Target, a DUF86 domain-containing protein from Halobacteria: MFENAIQACSDLAQHIATRDFGYDGSTAKEAVRVLYREGVIEEQTMTTLVAAVGFRNVLAHEYGHVDVEEVYETLQTGLTVYDTYSRQIASWVRDE

Starting minibinder: MKELKIILKEFKELEKEVDKLAKKKGKKLKKDPKVSKKELRKFERGVLFMKLQLHIALFRGIKSYLETGSIKKARELRKEFKKNFNKFLAQ

A model of the two together, with the target as the first chain:
């Protein structure tokens, strides 16, 4: 579930980095860094997403065994970065 | 939690529908000689953007359930996403 949101962010970043900026690597972290370098996303968004990509495996299998408060905090933090990322991508698309 | 499983099931089914419809249109665009590579790239990017919106909607739906005990908002968000996705496909 949470891994799917992080994967969606990563897939979009890899697509844009590859198709629009000539990124020829394979890692999601580097694709996100390319988006920052090219002015698509802000530094805070890049830093938060790179960290989130690194932690996705920790959350992947524990949903049914995790405290409800911990799930809520994870959702709230994730929504903030996913909303911000989404808005920055949309703004870049409009200015393209 | 029984209600959480309902939300997850309904969004999973929607994601499968999204993938099916996007794949169908993507195949059609790839075969159409009037569709440029740039236009196909924009469609593919749009699909990935819409899938991100689907997961954001799911997260908001789960958050609303945890706050209120009701899945009503999750179902509203799912319906709104489906409307926006159909609009995206019609472009």
């Amino acid at each position: 579930m949470f891994e799917n949101a992080i994967q969606a962010c990563s897939d979009l970043a890899q697509h844009i980095a590859t198709r629009d900026f000539g990124y020829d690597g394979s890692t999601a972290k580097e694709a996100v860094r390319v988006l920052y370098r090219e002015g698509v996303i802000e530094e805070q968004t890049m830093t938060t997403l790179v960290a989130a990509v690194g932690f996705r495996n920790v959350l992947a299998h524990e949903y049914g065994h995790v405290d409800v408060e911990e799930v809520y905090e994870t959702l709230q933090t994730g929504l903030t970065v996913y909303d911000t990322y989404s808005r920055q991508i949309a703004s870049w698309v409009r200015d393209e | 939690m029984k209600e959480l499983k309902i939300i997850l099931k309904e969004f999973k089914e929607l994601e499968k529908e999204v993938d099916k419809l996007a794949k169908k249109k993507g195949k059609k665009l790839k075969k159409d000689p009037k569709v440029s590579k740039k236009e196909l790239r924009k469609f593919e990017r749009g699909v990935l953007f819409m899938k991100l919106q689907l997961h954001i909607a799911l997260f908001r739906g789960i958050k609303s359930y945890l706050e209120t005990g009701s899945i009503k908002k999750a179902r509203e968000l799912r319906k709104e996403f489906k409307k926006n996705f159909n609009k995206f496909l019609a472009q």

All structures and outcomes below came from computational prediction, and none was measured in an assay.

## Trial 1: Position 45

The first swap put lysine in place of Arg45, which sat on the binder's second helix, touched the target's His15, Ile16 and Val93, and formed a salt bridge with Glu96. Predicted affinity was much lower, and the starting design remained the parent sequence, the best so far and the base for the next swap. The variant could not be placed reliably on the target. Lysine kept the positive charge, so arginine's longer reach or broad guanidinium group may have mattered.

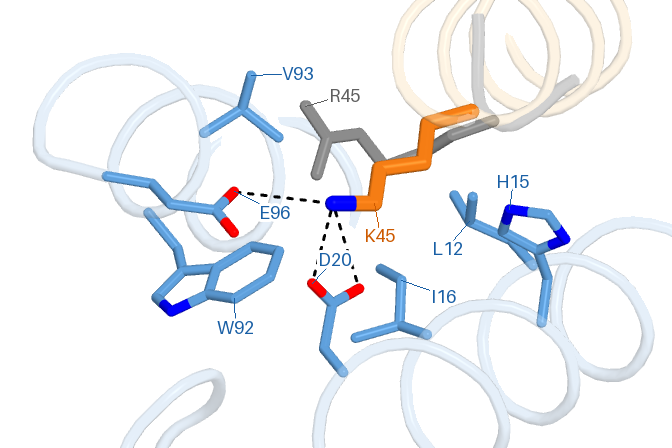
Lysine (new, orange) in place of Arg45 (old, gray), with target residues in blue, including His15, Ile16, Val93 and Glu96. In every panel, a dashed line is a polar contact in that particular model; the text goes by what most predictions agree on, which may be fewer bonds.

## Trial 2: Position 55

Leucine was tried in place of His55, a second-helix residue resting against the target's Asn4 and Ala5. This lowered predicted affinity. Leucine kept both contacts, while binder Arg45 lost touch with target Val93. A polar ring may have suited the neighborhood of Asn4 better, though the contacts did not settle the cause.

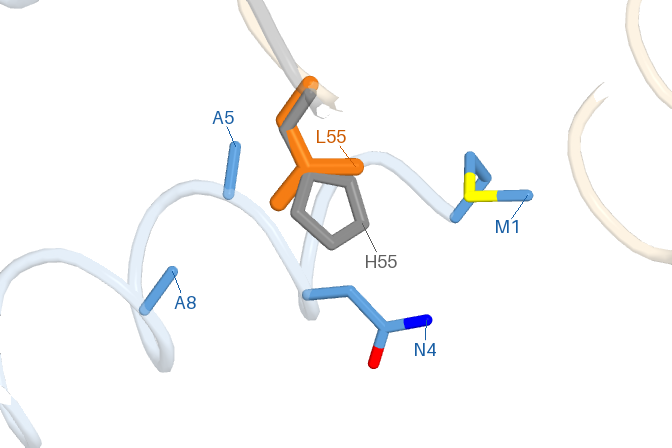
Leucine in place of His55, with target Met1, Asn4, Ala5 and Ala8.

## Trial 3: Position 56

Ile56, on the second helix, lay against the target's Tyr82, and histidine was put in its place. Predicted affinity fell far below that of the parent sequence. No dependable binding arrangement emerged, possibly because a polar imidazole made a poor substitute for isoleucine's hydrophobic contact with the aromatic residue.

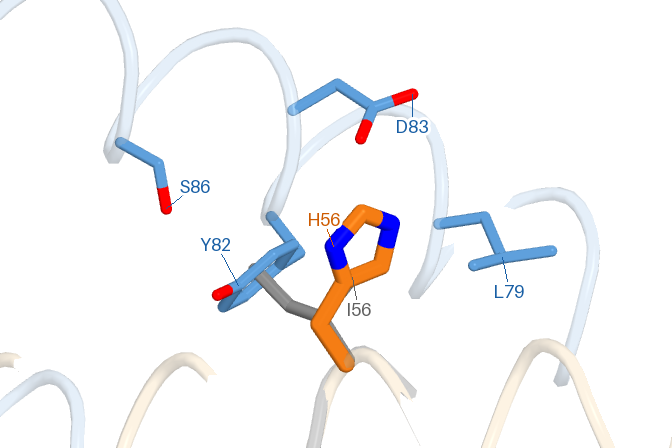
Histidine in place of Ile56, with target Leu79, Tyr82, Asp83 and Ser86.

## Trial 4: Position 60

This trial put glycine in place of Arg60, which reached from the second helix to touch target Leu79 and pair with Asp83. The result was much lower predicted affinity, and the binder's placement became uncertain. Glycine removed the side chain behind both contacts and may also have loosened the helix.

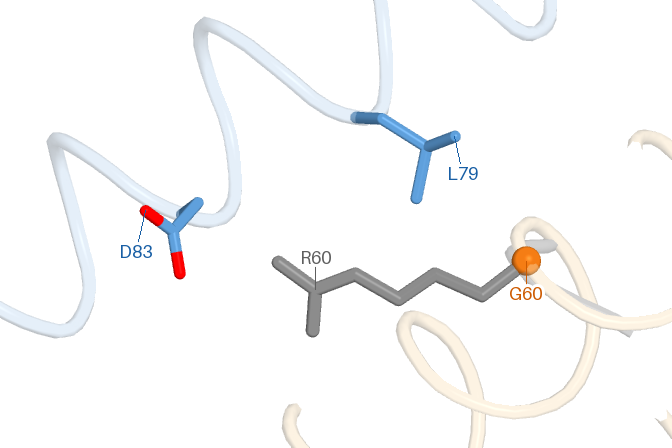
Glycine in place of Arg60, with target Leu79 and Asp83.

## Trial 5: Position 67

Leucine went in place of Glu67, which lay against the target's Tyr72 and hydrogen-bonded to it from late in the second helix. Predicted affinity was lower. The complex was too uncertain to yield contacts, but a leucine side chain cannot accept a hydrogen bond, which was a plausible cause.

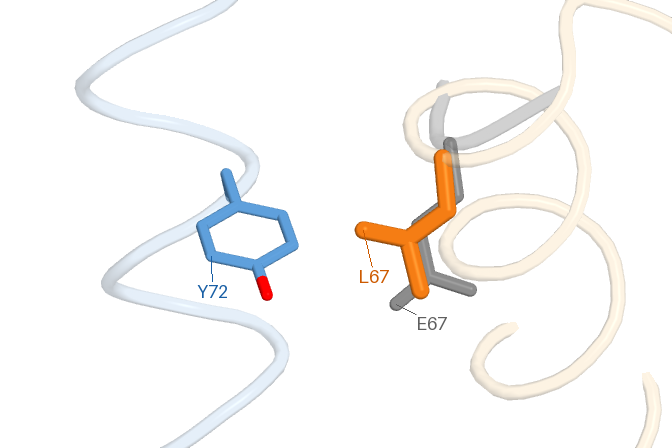
Leucine in place of Glu67, with target Tyr72.

## Trial 6: Position 48

The second helix's Leu48 nestled against target Asp11, Leu12 and His15. With tryptophan in its place, predicted affinity dropped, and no trustworthy complex was obtained. The indole ring was probably too bulky for the space beside this target helix.

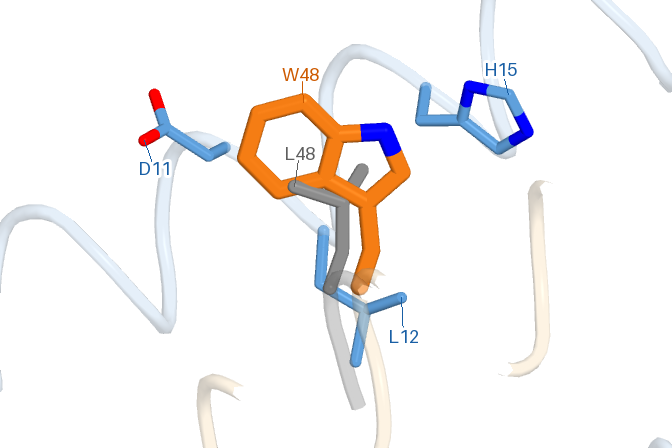
Tryptophan in place of Leu48, with target Asp11, Leu12 and His15.

## Trial 7: Position 67

Lysine was placed at the site of Glu67, the hydrogen-bond partner of target Tyr72. The variant had lower predicted affinity and no well-defined position on the target. Neither lysine nor leucine offered a side-chain acceptor, suggesting that Tyr72 favored the carboxylate and that polarity alone was insufficient.

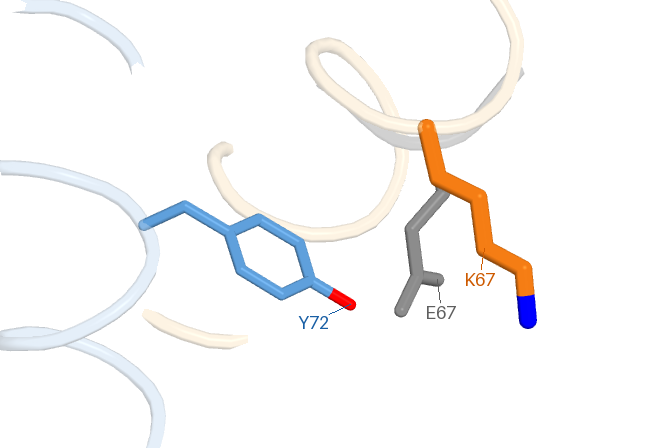
Lysine in place of Glu67, with target Tyr72.

## Trial 8: Position 48

The next swap put valine in place of Leu48, against the target's Asp11, Leu12 and His15. Predicted affinity was far lower, and the binding geometry was unresolved. Shorter and branched close to the backbone, valine may have fallen short of the target and suited the helix less well.

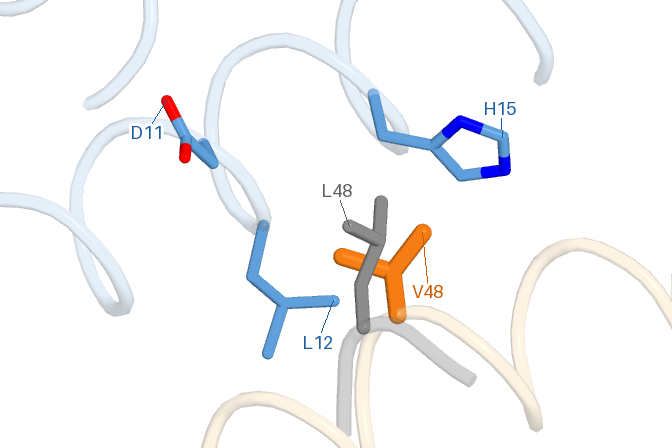
Valine in place of Leu48, with target Asp11, Leu12 and His15.

## Trial 9: Position 59

Tyrosine was tried in place of Phe59, whose ring projected from the second helix among target Phe2, Ala5, Leu75, Leu79 and Tyr82. Predicted affinity was much higher, and the variant became the parent sequence.

Tyrosine retained those contacts and added hydrogen bonds to the target backbone at Met1, Phe2 and Ala5. Elsewhere, binder Glu44 met target His15, which Arg45 no longer touched, and binder Leu52 reached target Cys9. The gain probably arose because the hydroxyl found backbone partners near the target's N terminus while the ring still filled its hydrophobic site.

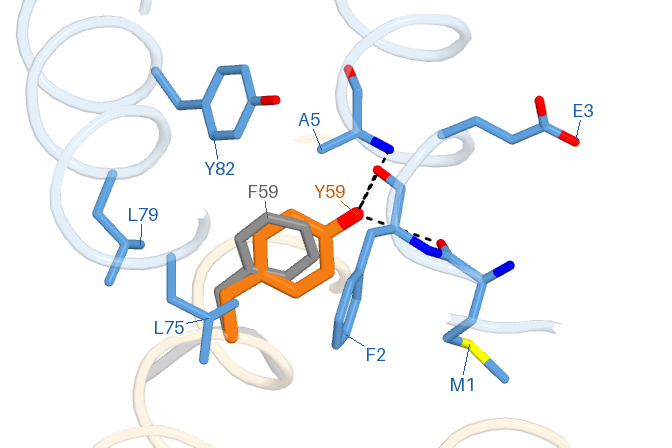
Tyrosine in place of Phe59, with target residues including Met1, Phe2, Ala5, Leu75, Leu79 and Tyr82.

## Trial 10: Position 45

In the new parent sequence, Arg45 touched target Ile16, Trp92 and Val93 and paired with Glu96. Methionine in its place gave lower predicted affinity. It contacted His15, Ile16 and Val93 without a salt bridge, and binder Glu44 lost its contact with His15. Nonpolar contact apparently replaced only part of what arginine supplied.

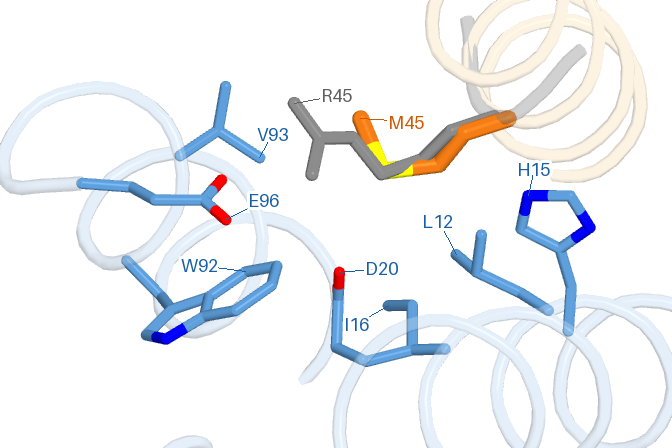
Methionine in place of Arg45, with target residues including His15, Ile16, Trp92, Val93 and Glu96.

## Trial 11: Position 48

Histidine went in place of Leu48, beside target Asp11, Leu12 and His15. Predicted affinity was essentially unchanged, and the swap was not kept. Histidine still touched Leu12 and His15, though not Asp11. Moderate size may have mattered more than hydrophobicity here, although tryptophan and valine had been tested before Tyr59 was present.

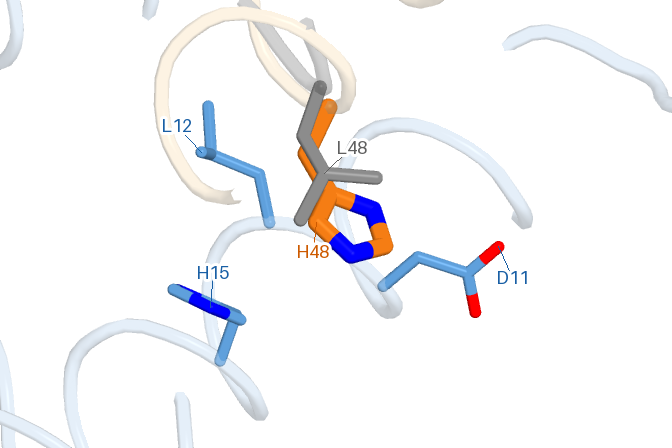
Histidine in place of Leu48, with target Asp11, Leu12 and His15.

## Trial 12: Position 45

Lysine in place of Arg45 was tested again, now alongside Tyr59, where arginine contacted target Ile16, Trp92, Val93 and Glu96. Predicted affinity fell sharply.

Lysine lay against His15, Ile16 and Trp92 and paired with Asp20 instead of Glu96. Binder Arg41 lost its own salt bridge to Asp20 and its hydrogen bond to the backbone of target Arg19, and came close to that residue's positive charge. Binder Glu44 also lost a salt bridge to Arg19. Disruption of this charged network may explain why lysine cost more than methionine had.

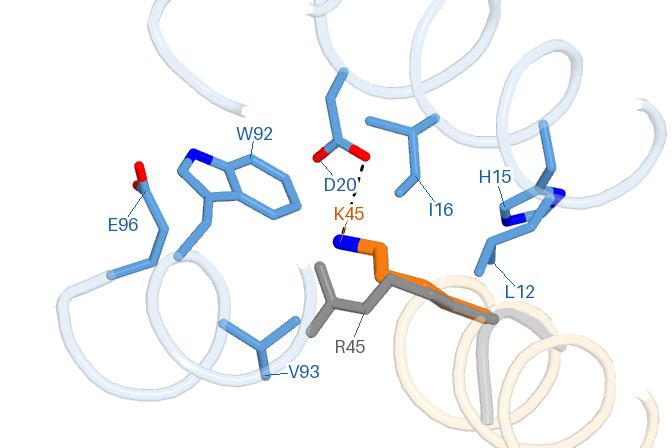
Lysine in place of Arg45, with target residues including His15, Ile16, Asp20, Trp92 and Glu96.

## Trial 13: Position 8

On the binder's first helix, glutamine was put in place of Leu8, which touched the target's Met1. Predicted affinity rose, and the swap joined Tyr59 in the parent sequence. Glutamine made no persistent target contact, and binder Arg41 lost its bonds to target Asp20 and the Arg19 backbone. These changes did not explain the gain, although a polar residue may have suited the interface edge.

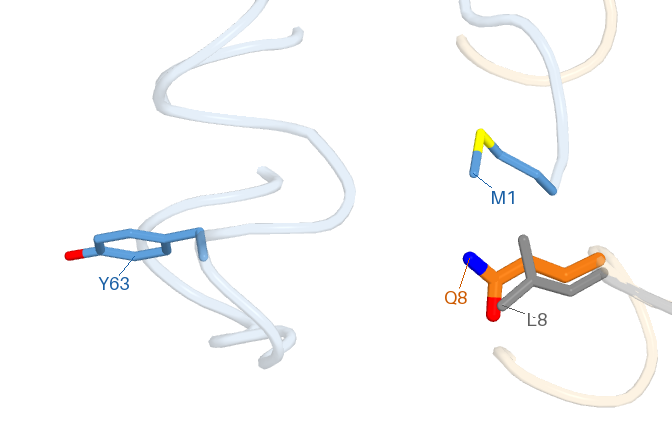
Glutamine in place of Leu8, with target Met1 and Tyr63.

## Trial 14: Position 52

Leu52 sat midway along the second helix, against target Ala8, Cys9 and Tyr85. Glycine in its place left predicted affinity much lower, with no reliable model of the complex. Removing the side chain probably left a gap in the hydrophobic center of the interface and made the helix more flexible.

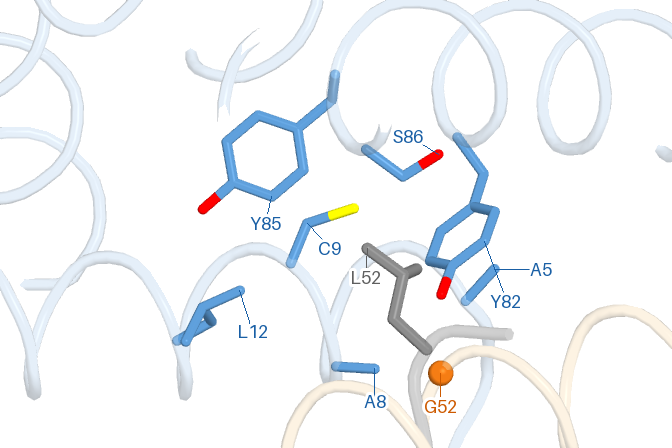
Glycine in place of Leu52, with target residues including Ala8, Cys9 and Tyr85.

## Trial 15: Position 45

With Gln8 and Tyr59 present, lysine was put in place of Arg45, which now touched target Ile16 and Trp92 and bridged to both Asp20 and Glu96. Predicted affinity came out lower. Lysine preserved all these contacts and added His15, but binder Glu44 lost His15, and binder Arg41 again approached the like charge of target Arg19. Salt bridges alone therefore seemed insufficient, and arginine may have fitted better with its neighbors.

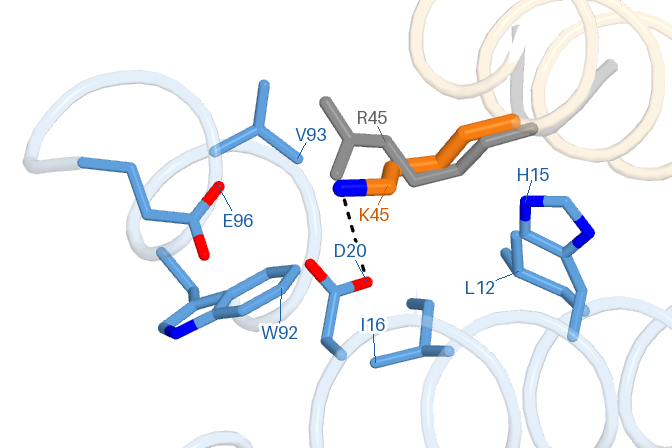
Lysine in place of Arg45, with target residues including His15, Ile16, Asp20, Trp92 and Glu96.

## Trial 16: Position 18

Lysine was tried in place of Val18, a first-helix residue without lasting contact with the target. Predicted affinity stayed about level, and valine was retained. Lysine did not engage the target either, which probably accounted for the neutral result, although binder Phe49 lost contact with target Leu12.

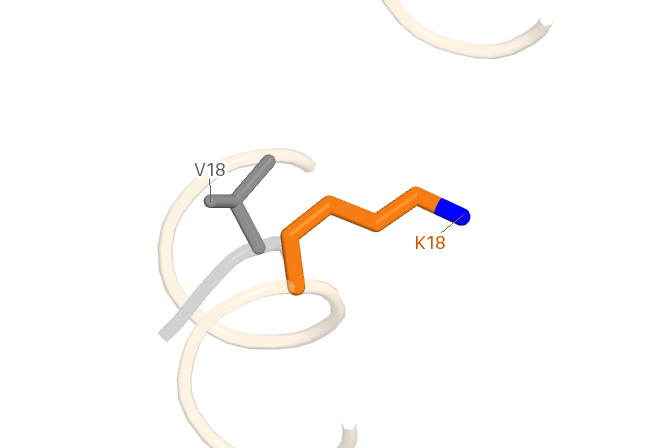
Lysine in place of Val18, with no target residue near enough to be drawn.

## Trial 17: Position 60

This swap put lysine in place of Arg60, next to target Leu79 and paired with Asp83. There was no appreciable change in predicted affinity, so the parent sequence stood. Lysine maintained both interactions, while binder Phe49 again parted from target Leu12. Taken with the glycine result, this suggested that either long, positive side chain could serve.

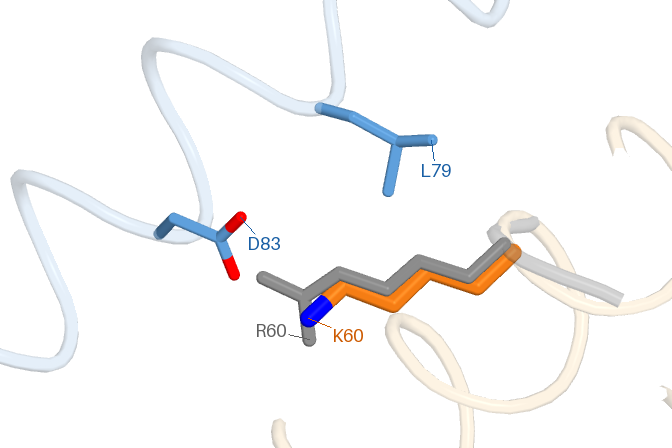
Lysine in place of Arg60, with target Leu79 and Asp83.

## Trial 18: Position 52

Lysine went in place of Leu52, among target Ala8, Cys9 and Tyr85. Much lower predicted affinity followed, and the binder could not be positioned with confidence. Burying a charge in this largely nonpolar patch was probably costly, so both swaps here pointed to a need for hydrophobic bulk.

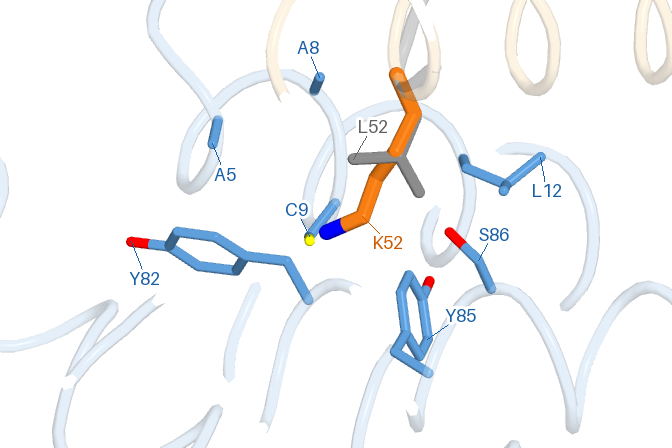
Lysine in place of Leu52, overlaid on the parent sequence's pose, with target residues including Ala8, Cys9 and Tyr85.

## Trial 19: Position 45

Glutamate was put in place of Arg45, which touched target Ile16 and Trp92 and paired with Asp20 and Glu96. Predicted affinity was far lower. Glutamate contacted His15 and Ile16 but formed neither salt bridge and sat near the negative Asp20. The charge reversal probably outweighed new contacts from binder Arg41 to Asp20 and from binder Tyr59 to target Asn4.

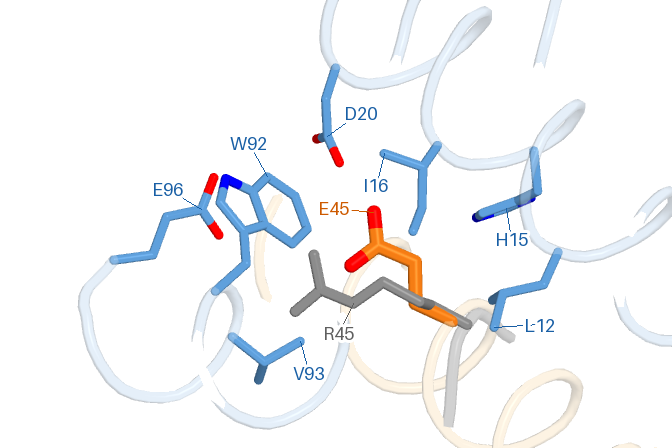
Glutamate in place of Arg45, with target residues including His15, Ile16, Asp20 and Glu96.

## Final design

The best design carried tyrosine in place of Phe59 and glutamine in place of Leu8, and its predicted affinity was much higher than that of the starting design.

Final sequence: MKELKIIQKEFKELEKEVDKLAKKKGKKLKKDPKVSKKELRKFERGVLFMKLQLHIALYRGIKSYLETGSIKKARELRKEFKKNFNKFLAQ

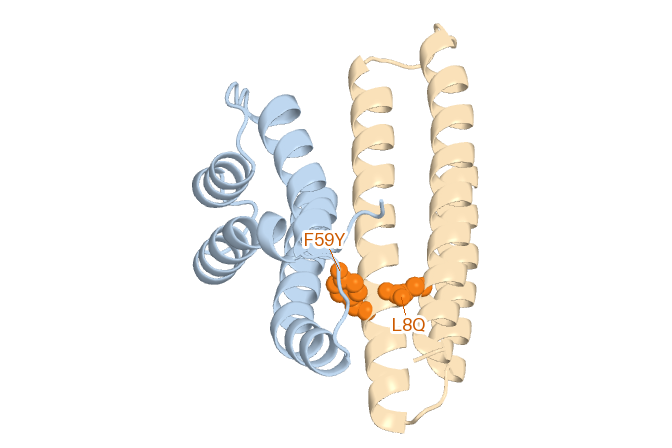
The whole final complex, with the target pale blue, the binder pale orange, and the changed side chains Gln8 and Tyr59 as orange spheres.

## What the predictions favored

The binder's second helix carried most of the interface. At its center, the predictions favored hydrophobic side chains, with Leu52 against target Ala8, Cys9 and Tyr85 and Ile56 against target Tyr82. Position 59 did better with tyrosine, which combined aromatic packing with hydrogen bonding to the target backbone, retained at Ala5 in the final design. Position 48 accepted leucine or histidine, and position 55 favored histidine over leucine.

Around this center, the predictions favored arginine specifically at 45, facing target Asp20 and Glu96, either arginine or lysine at 60, facing Asp83, and glutamate at 67, facing Tyr72. On the first helix, glutamine was preferred to leucine at 8 for reasons that remained unclear. They disfavored glycine at 52 or 60, lysine at 52, histidine at 56, a very bulky or short branched residue at 48, loss of the acceptor at 67, and every replacement tried for Arg45, even lysine.